# Shaping a minibinder for coenzyme PQQ synthesis protein D

The target is coenzyme PQQ synthesis protein D from the Terrabacteria group. Its binding site spans strands, loops and neighbouring helices, mixing hydrophobic patches with charged side chains.

Target sequence: MKIKIKEGFLLRKVAGDHVVVPVGEAGKVFHGMIRLNDTGAFLWEQCRKETTKEQVLQAMAEKYEVDESVAADDLDRFLQQLRNAEILEETNE

Starting 90-residue minibinder: MSLIEKIIEVLKKFLKKKKLKALEEQVIKYNDDGEEVESDEPDGAYIIFLVEDEDGKKFYVLFLIEFEDEGGEQKVKKITMITFFFDKGK

Predicted complex (target, then binder):
Amino acid sequence: MKIKIKEGFLLRKVAGDHVVVPVGEAGKVFHGMIRLNDTGAFLWEQCRKETTKEQVLQAMAEKYEVDESVAADDLDRFLQQLRNAEILEETNE
Amino acid sequence: MSLIEKIIEVLKKFLKKKKLKALEEQVIKYNDDGEEVESDEPDGAYIIFLVEDEDGKKFYVLFLIEFEDEGGEQKVKKITMITFFFDKGK
Repeated sequence: MKIKIKEGFLLRKVAGDHVVVPVGEAGKVFHGMIRLNDTGAFLWEQCRKETTKEQVLQAMAEKYEVDESVAADDLDRFLQQLRNAEILEETNE
Repeated sequence: MSLIEKIIEVLKKFLKKKKLKALEEQVIKYNDDGEEVESDEPDGAYIIFLVEDEDGKKFYVLFLIEFEDEGGEQKVKKITMITFFFDKGK
């Protein structure tokens, strides 16, 4: 399964937090901002271009010293939050 | 003083009238393609303030600035205040 964050969002570090704002057409339908911690910003960048859950987990393992099951749980929660906000594109092979 | 710098000063005064102290601000400028730019005449901008209320509570206030071009001059078309509702911090 391929995953990607929809087009039209910019990530910027602001006052110690990471903020995502909609631009262009996304700004016409999504009115708000998304606040992310450092881990969330990393996961956001991994999903900004088309990828897979497995590739994101590999990137997490390379960046963090964390148990694989913990990383997988963190990623699943992150992806569910994006689904709930309707900003995640998911494509079956 | 650029148009965006003038807007920031106006918004700081607005926040002060709301009894909100602006501690920090950031500007995100973007073009119609959805890319962040460093232009003095972007297609749009966000101005993000970290504010503190009278009780010492800190939060973000976001202003979306939409521009229009009149006779070759960039002017403010609309300012939208967003006090946030989507927070996914860990």

All structures and outcomes here are computed, not measured. Each round mutates the template, meaning the best design so far, and is compared with it.

## Round 1: L62G

Binder L62, on strand 3, rests against target M33. What happens without its side chain?

Prediction: L62G is advantageous and enters the template. Glycine hardly reaches M33, but binder I48 now contacts that residue and binder T83 pairs with its backbone. Removing bulk may let the chains settle together.

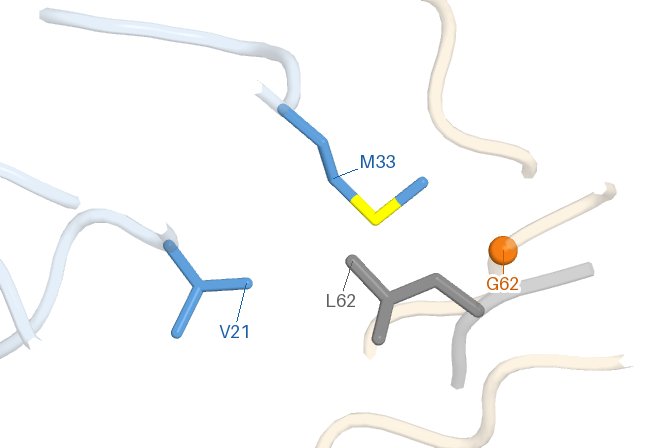
L62G beside target V21 and M33, with the old side chain in gray, the new residue in orange and target residues in blue. Here and below, any dashes link polar atoms that lie close in one sampled model; the description keeps to bonds found in a majority of the models.

## Round 2: D87N

On strand 5, binder D87 forms a salt bridge with target R35. Does the charge matter?

Prediction: D87N is tolerated, and the template stays. Asparagine loses the bridge but still lies against R35, suggesting that the charge pair contributes little.

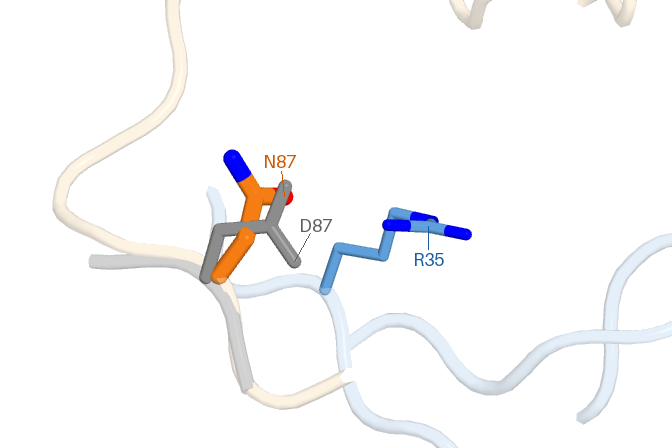
D87N next to target R35.

## Round 3: D32I and K88R

Binder loop residue D32 grazes target G24. Binder K88, on strand 5, touches target L36 and F78, forms a salt bridge with D74 and shares backbone hydrogen bonds with R35 and N37. How do isoleucine and arginine fare?

Prediction: The pair scores below the template and is dropped. I32 makes no lasting contact, while R88 keeps target R35 and L36, gains Q81 and loses N37, D74 and F78. Either mutation could be responsible.

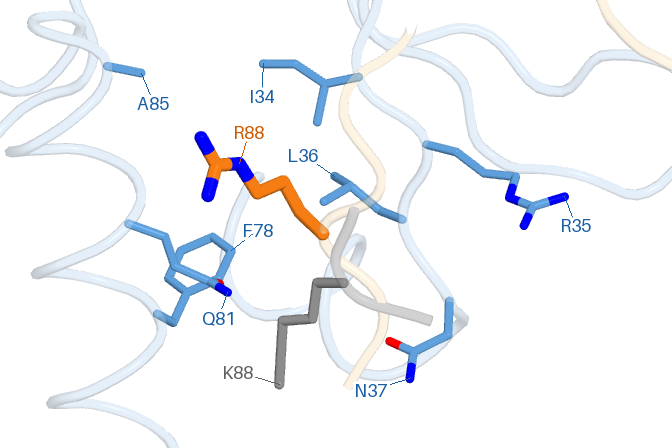
K88R among target R35, L36, N37, F78 and Q81.

## Round 4: E36I and Y60I

Binder loop residue E36 touches target L10 and forms a salt bridge with R12. Binder Y60, on strand 3, hydrogen-bonds to target D17 and the V14 backbone. Can isoleucines stand in?

Prediction: Together they are damaging, and neither is kept. I36 still touches target L10 and R12, and I60 touches D17, but the polar bonds vanish. That loss is a likely cause, though each position's share is unknown.

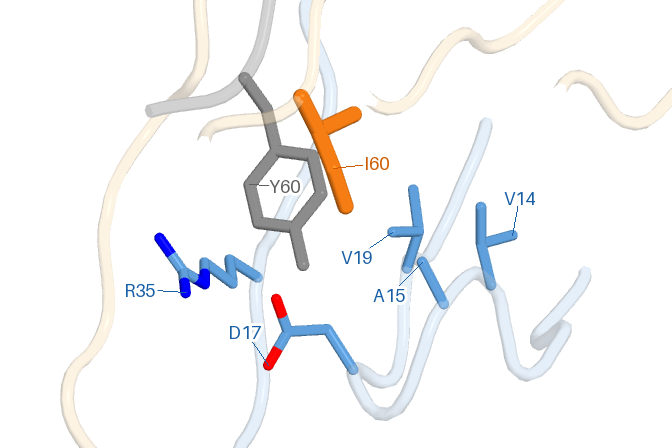
Y60I near target V14, D17 and R35.

## Round 5: F86D and G89K

Binder F86, on strand 5, lies against target I34, Q81, L82 and A85. Binder loop residue G89 skims target R35 and N37. What if both become charged?

Prediction: The pair is tolerated but not adopted. Neither new residue holds a steady target contact, and the contacts do not explain why losing the ring costs so little.

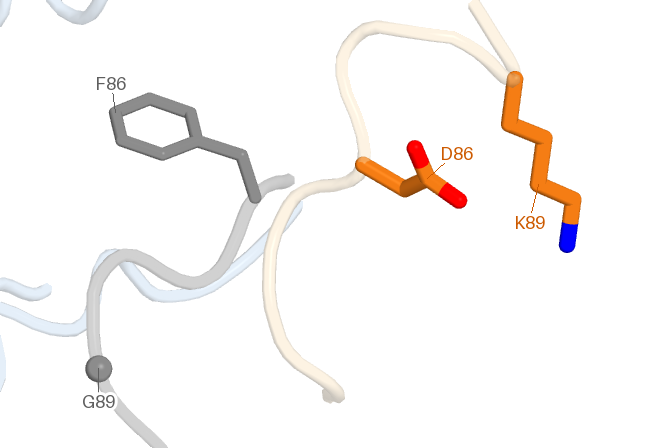
F86D and G89K, with the old binder laid onto the new pose.

## Round 6: G89T

Binder G89 only brushes target R35 and N37. What does a small polar side chain do here?

Prediction: G89T scores about level with the template, which keeps glycine. Threonine leans on R35, apparently adding little.

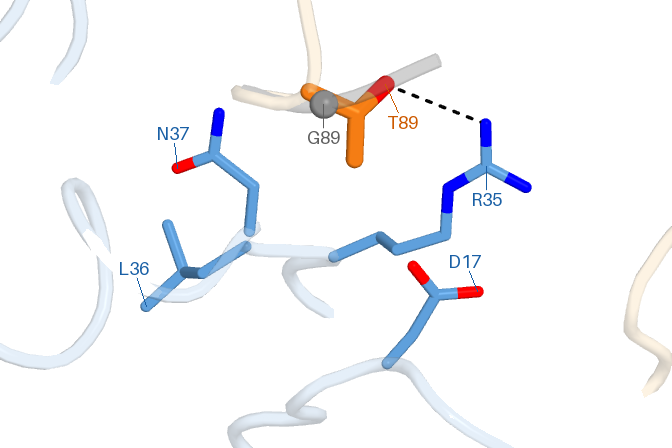
G89T near target R35 and N37.

## Round 7: Y46K

On strand 2, binder Y46 covers target V21 and P22 and hydrogen-bonds to the P22 backbone. Can lysine take its place?

Prediction: Y46K scores far below the template and is discarded. The complex has no reliable modelled arrangement, so new contacts cannot be read. A flexible, charged chain probably suits this hydrophobic patch poorly.

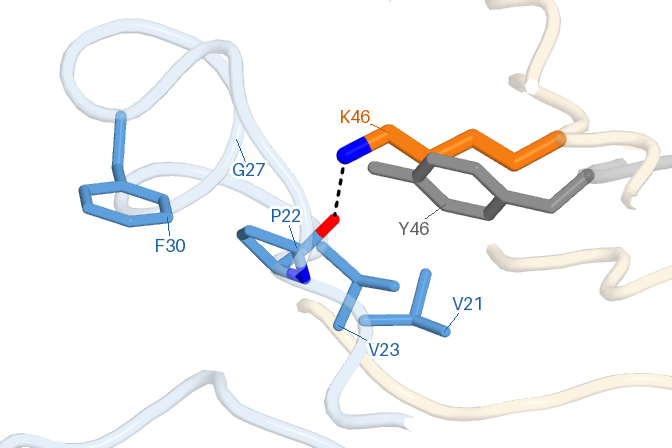
Y46K with target V21, P22 and V23.

## Round 8: Y46Q

Would neutral glutamine serve where binder Y46 meets target V21 and P22?

Prediction: Y46Q is damaging, so tyrosine stays. Glutamine keeps the V21 contact and the hydrogen bond but no longer packs against P22. The position seems to need a ring's broad surface.

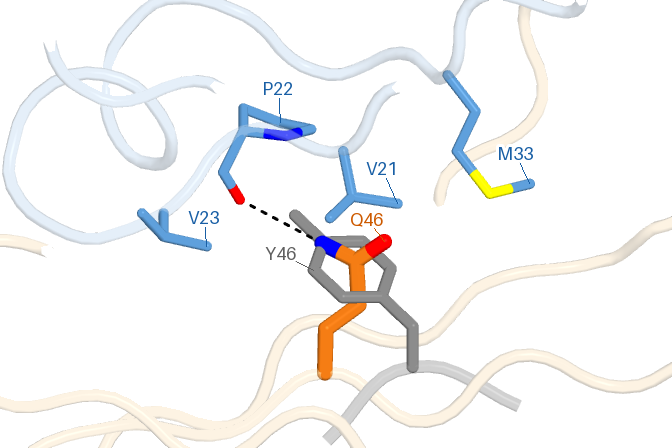
Y46Q beside target V21 and P22.

## Round 9: I48V

Binder I48, on strand 2, touches target V14, V19 and M33. What follows from trimming one carbon?

Prediction: The variant scores below the template and is set aside. Valine retains only M33, suggesting that isoleucine's reach is needed to span the patch.

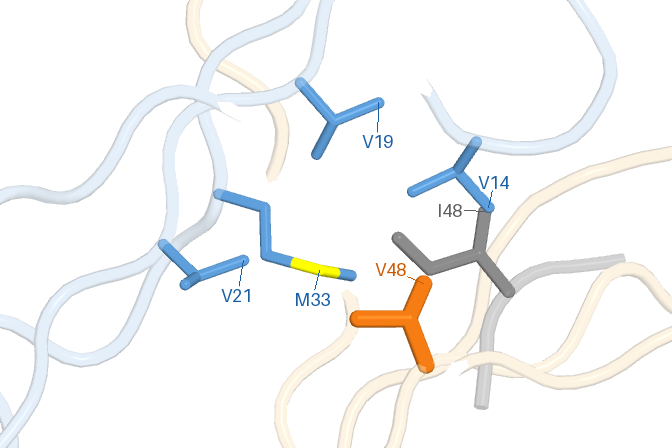
I48V facing target V14, V19 and M33.

## Round 10: K88F

Binder K88 lies along target L36 and F78 while pairing its charge with D74. How does an aromatic ring compare?

Prediction: K88F is advantageous and is carried forward. Phenylalanine contacts target I34, L36, F78, Q81 and L82 and keeps the backbone bond to R35. Filling this largely hydrophobic groove probably outweighs the lost salt bridge.

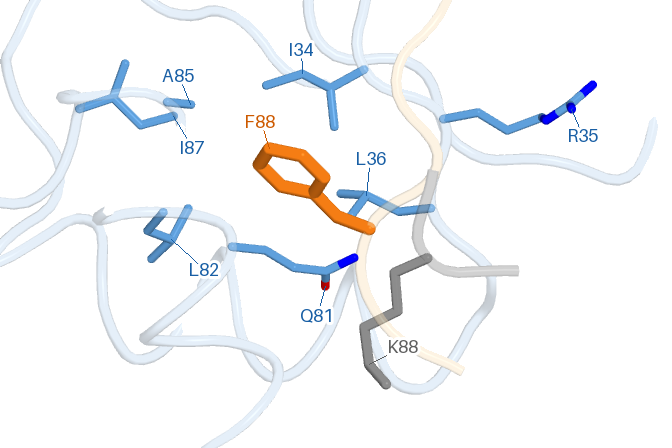
K88F among target I34, L36, Q81 and L82.

## Round 11: F84R

Binder loop residue F84 now meets the target through a backbone hydrogen bond with M33. Does its side chain matter?

Prediction: F84R scores above the template and replaces it. Arginine makes the same backbone bond, so local contacts leave the gain unexplained.

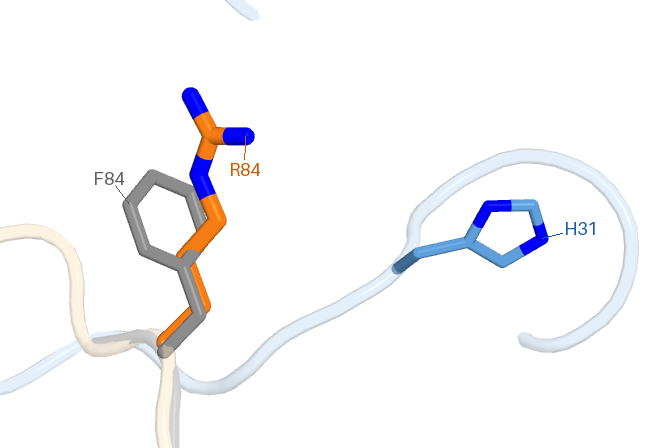
F84R near target H31.

## Round 12: Q26T

On strand 1, binder Q26 hydrogen-bonds to target R12 and touches V14. What does the shorter threonine do?

Prediction: Q26T is advantageous and joins the template. Threonine rests against both residues without that hydrogen bond. Its branched shape, generally comfortable in strands, may help.

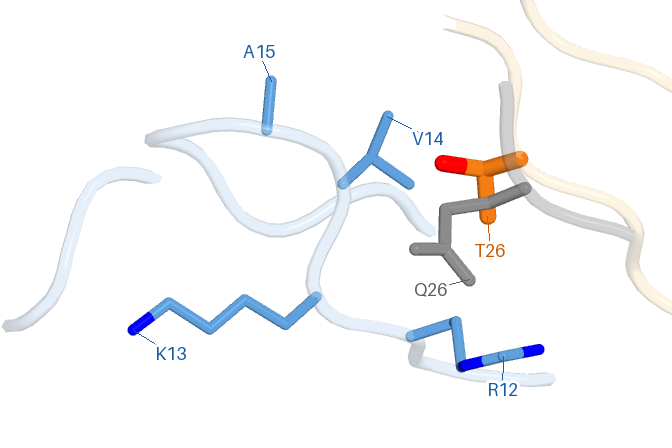
Q26T alongside target R12 and V14.

## Round 13: Y46W

Binder Y46 now touches target V21, P22 and M33 and bonds to the P22 backbone. Is there room for tryptophan?

Prediction: Y46W is tolerated, leaving the template unchanged. Tryptophan reproduces those contacts, probably because it too combines an aromatic face with a hydrogen-bond donor.

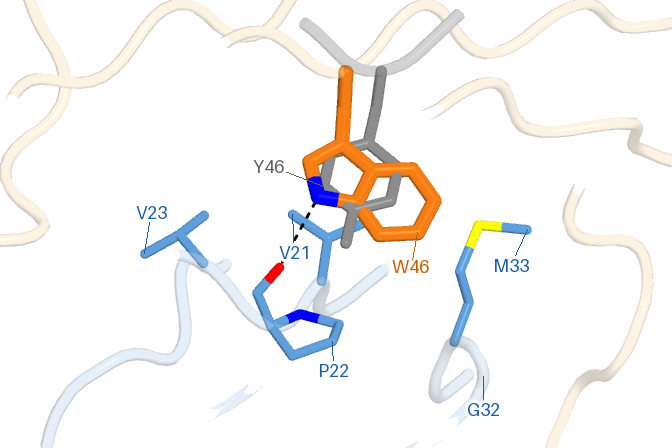
Y46W against target V21, P22 and M33.

## Round 14: F88N

Binder F88 sits among target I34, F78, Q81, L82 and A85. How does a small amide fare there?

Prediction: F88N is damaging, and phenylalanine remains. Asparagine keeps the backbone bond to target R35, touches L36 and hydrogen-bonds with N37 and Q81. These polar links apparently cannot replace the ring's packing.

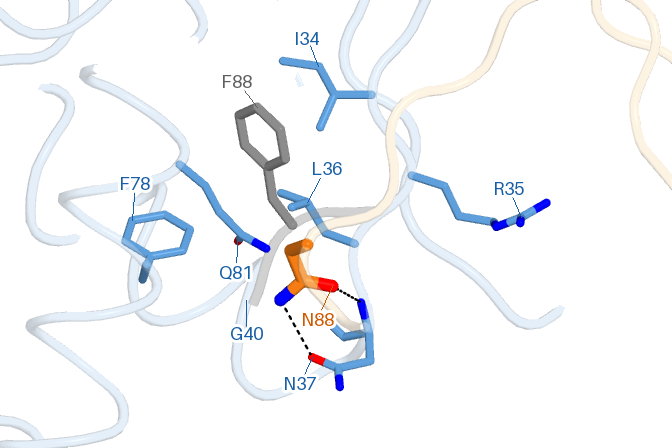
F88N among target R35, L36, N37 and Q81.

## Round 15: Y46W and F85M

Binder Y46 covers target V21, P22 and M33, while binder F85, on strand 5, touches target V19 and M33. What do tryptophan and methionine do together?

Prediction: The pair scores above the template, and both are kept. W46 preserves tyrosine's contacts, while M85 extends its reach to target I34 and R35. Since Y46W alone is neutral, flexible methionine likely supplies the gain, at least alongside tryptophan.

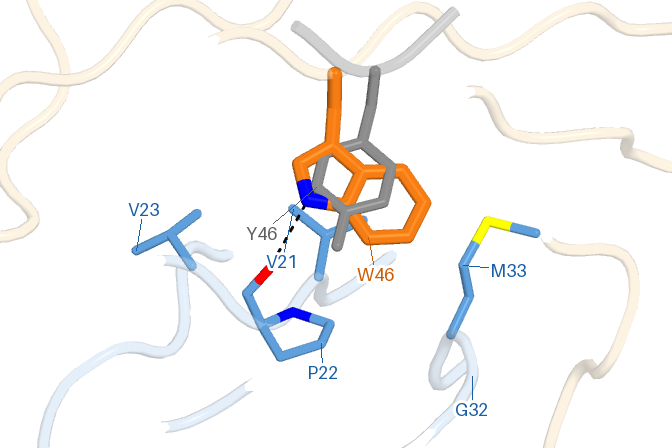
Y46W beside target V21, P22 and M33.

## Round 16: I28V

Binder I28, on strand 1, leans on target R12. Does shortening it matter?

Prediction: I28V scores about the same and is not adopted. Valine still reaches R12, so the extra carbon seems dispensable.

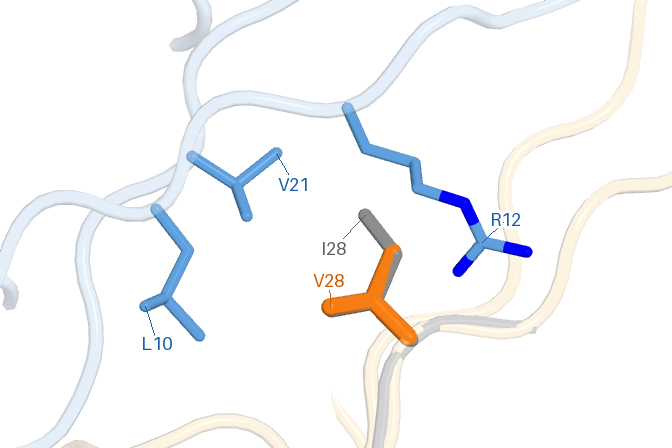
I28V near target L10, R12 and V21.

## The final design

The best design comes from round 15 and carries Q26T, Y46W, L62G, F84R, F85M and K88F. It scores far above the start, and its interface is predicted with confidence.

Final sequence: MSLIEKIIEVLKKFLKKKKLKALEETVIKYNDDGEEVESDEPDGAWIIFLVEDEDGKKFYVGFLIEFEDEGGEQKVKKITMITRMFDFGK

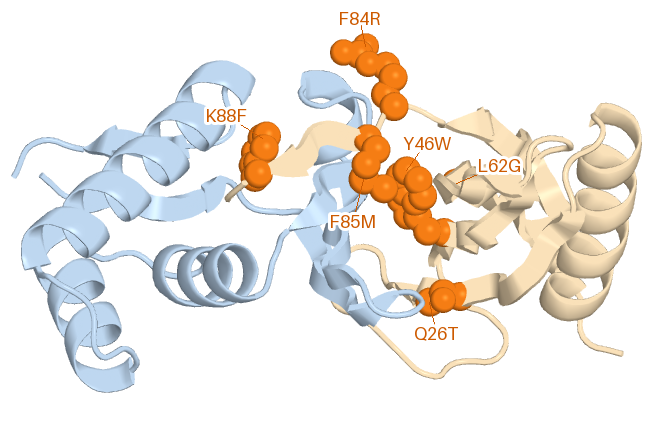
The final complex, with the target pale blue, the binder pale orange and side chains that differ from the start as orange spheres.

## What does this target want?

The predictions favor hydrophobic packing around backbone pairing with target M33 and R35, supplied by binder positions 84, 86 and 88. On the binder, they prefer phenylalanine at 88 for the groove between target strand and helix, tyrosine or tryptophan at 46 over target V21 and P22, and isoleucine at 48. Glycine at 62, threonine at 26, arginine at 84 and, alongside W46, methionine at 85 are also favored.

Binder E36 and Y60, tested only together, appear worth keeping for their polar bonds, whereas positions 28, 86, 87 and 89 tolerate the substitutions tried. The changes predicted to be worth avoiding are lysine or glutamine at 46, a shorter side chain at 48 and a polar replacement for the ring at 88.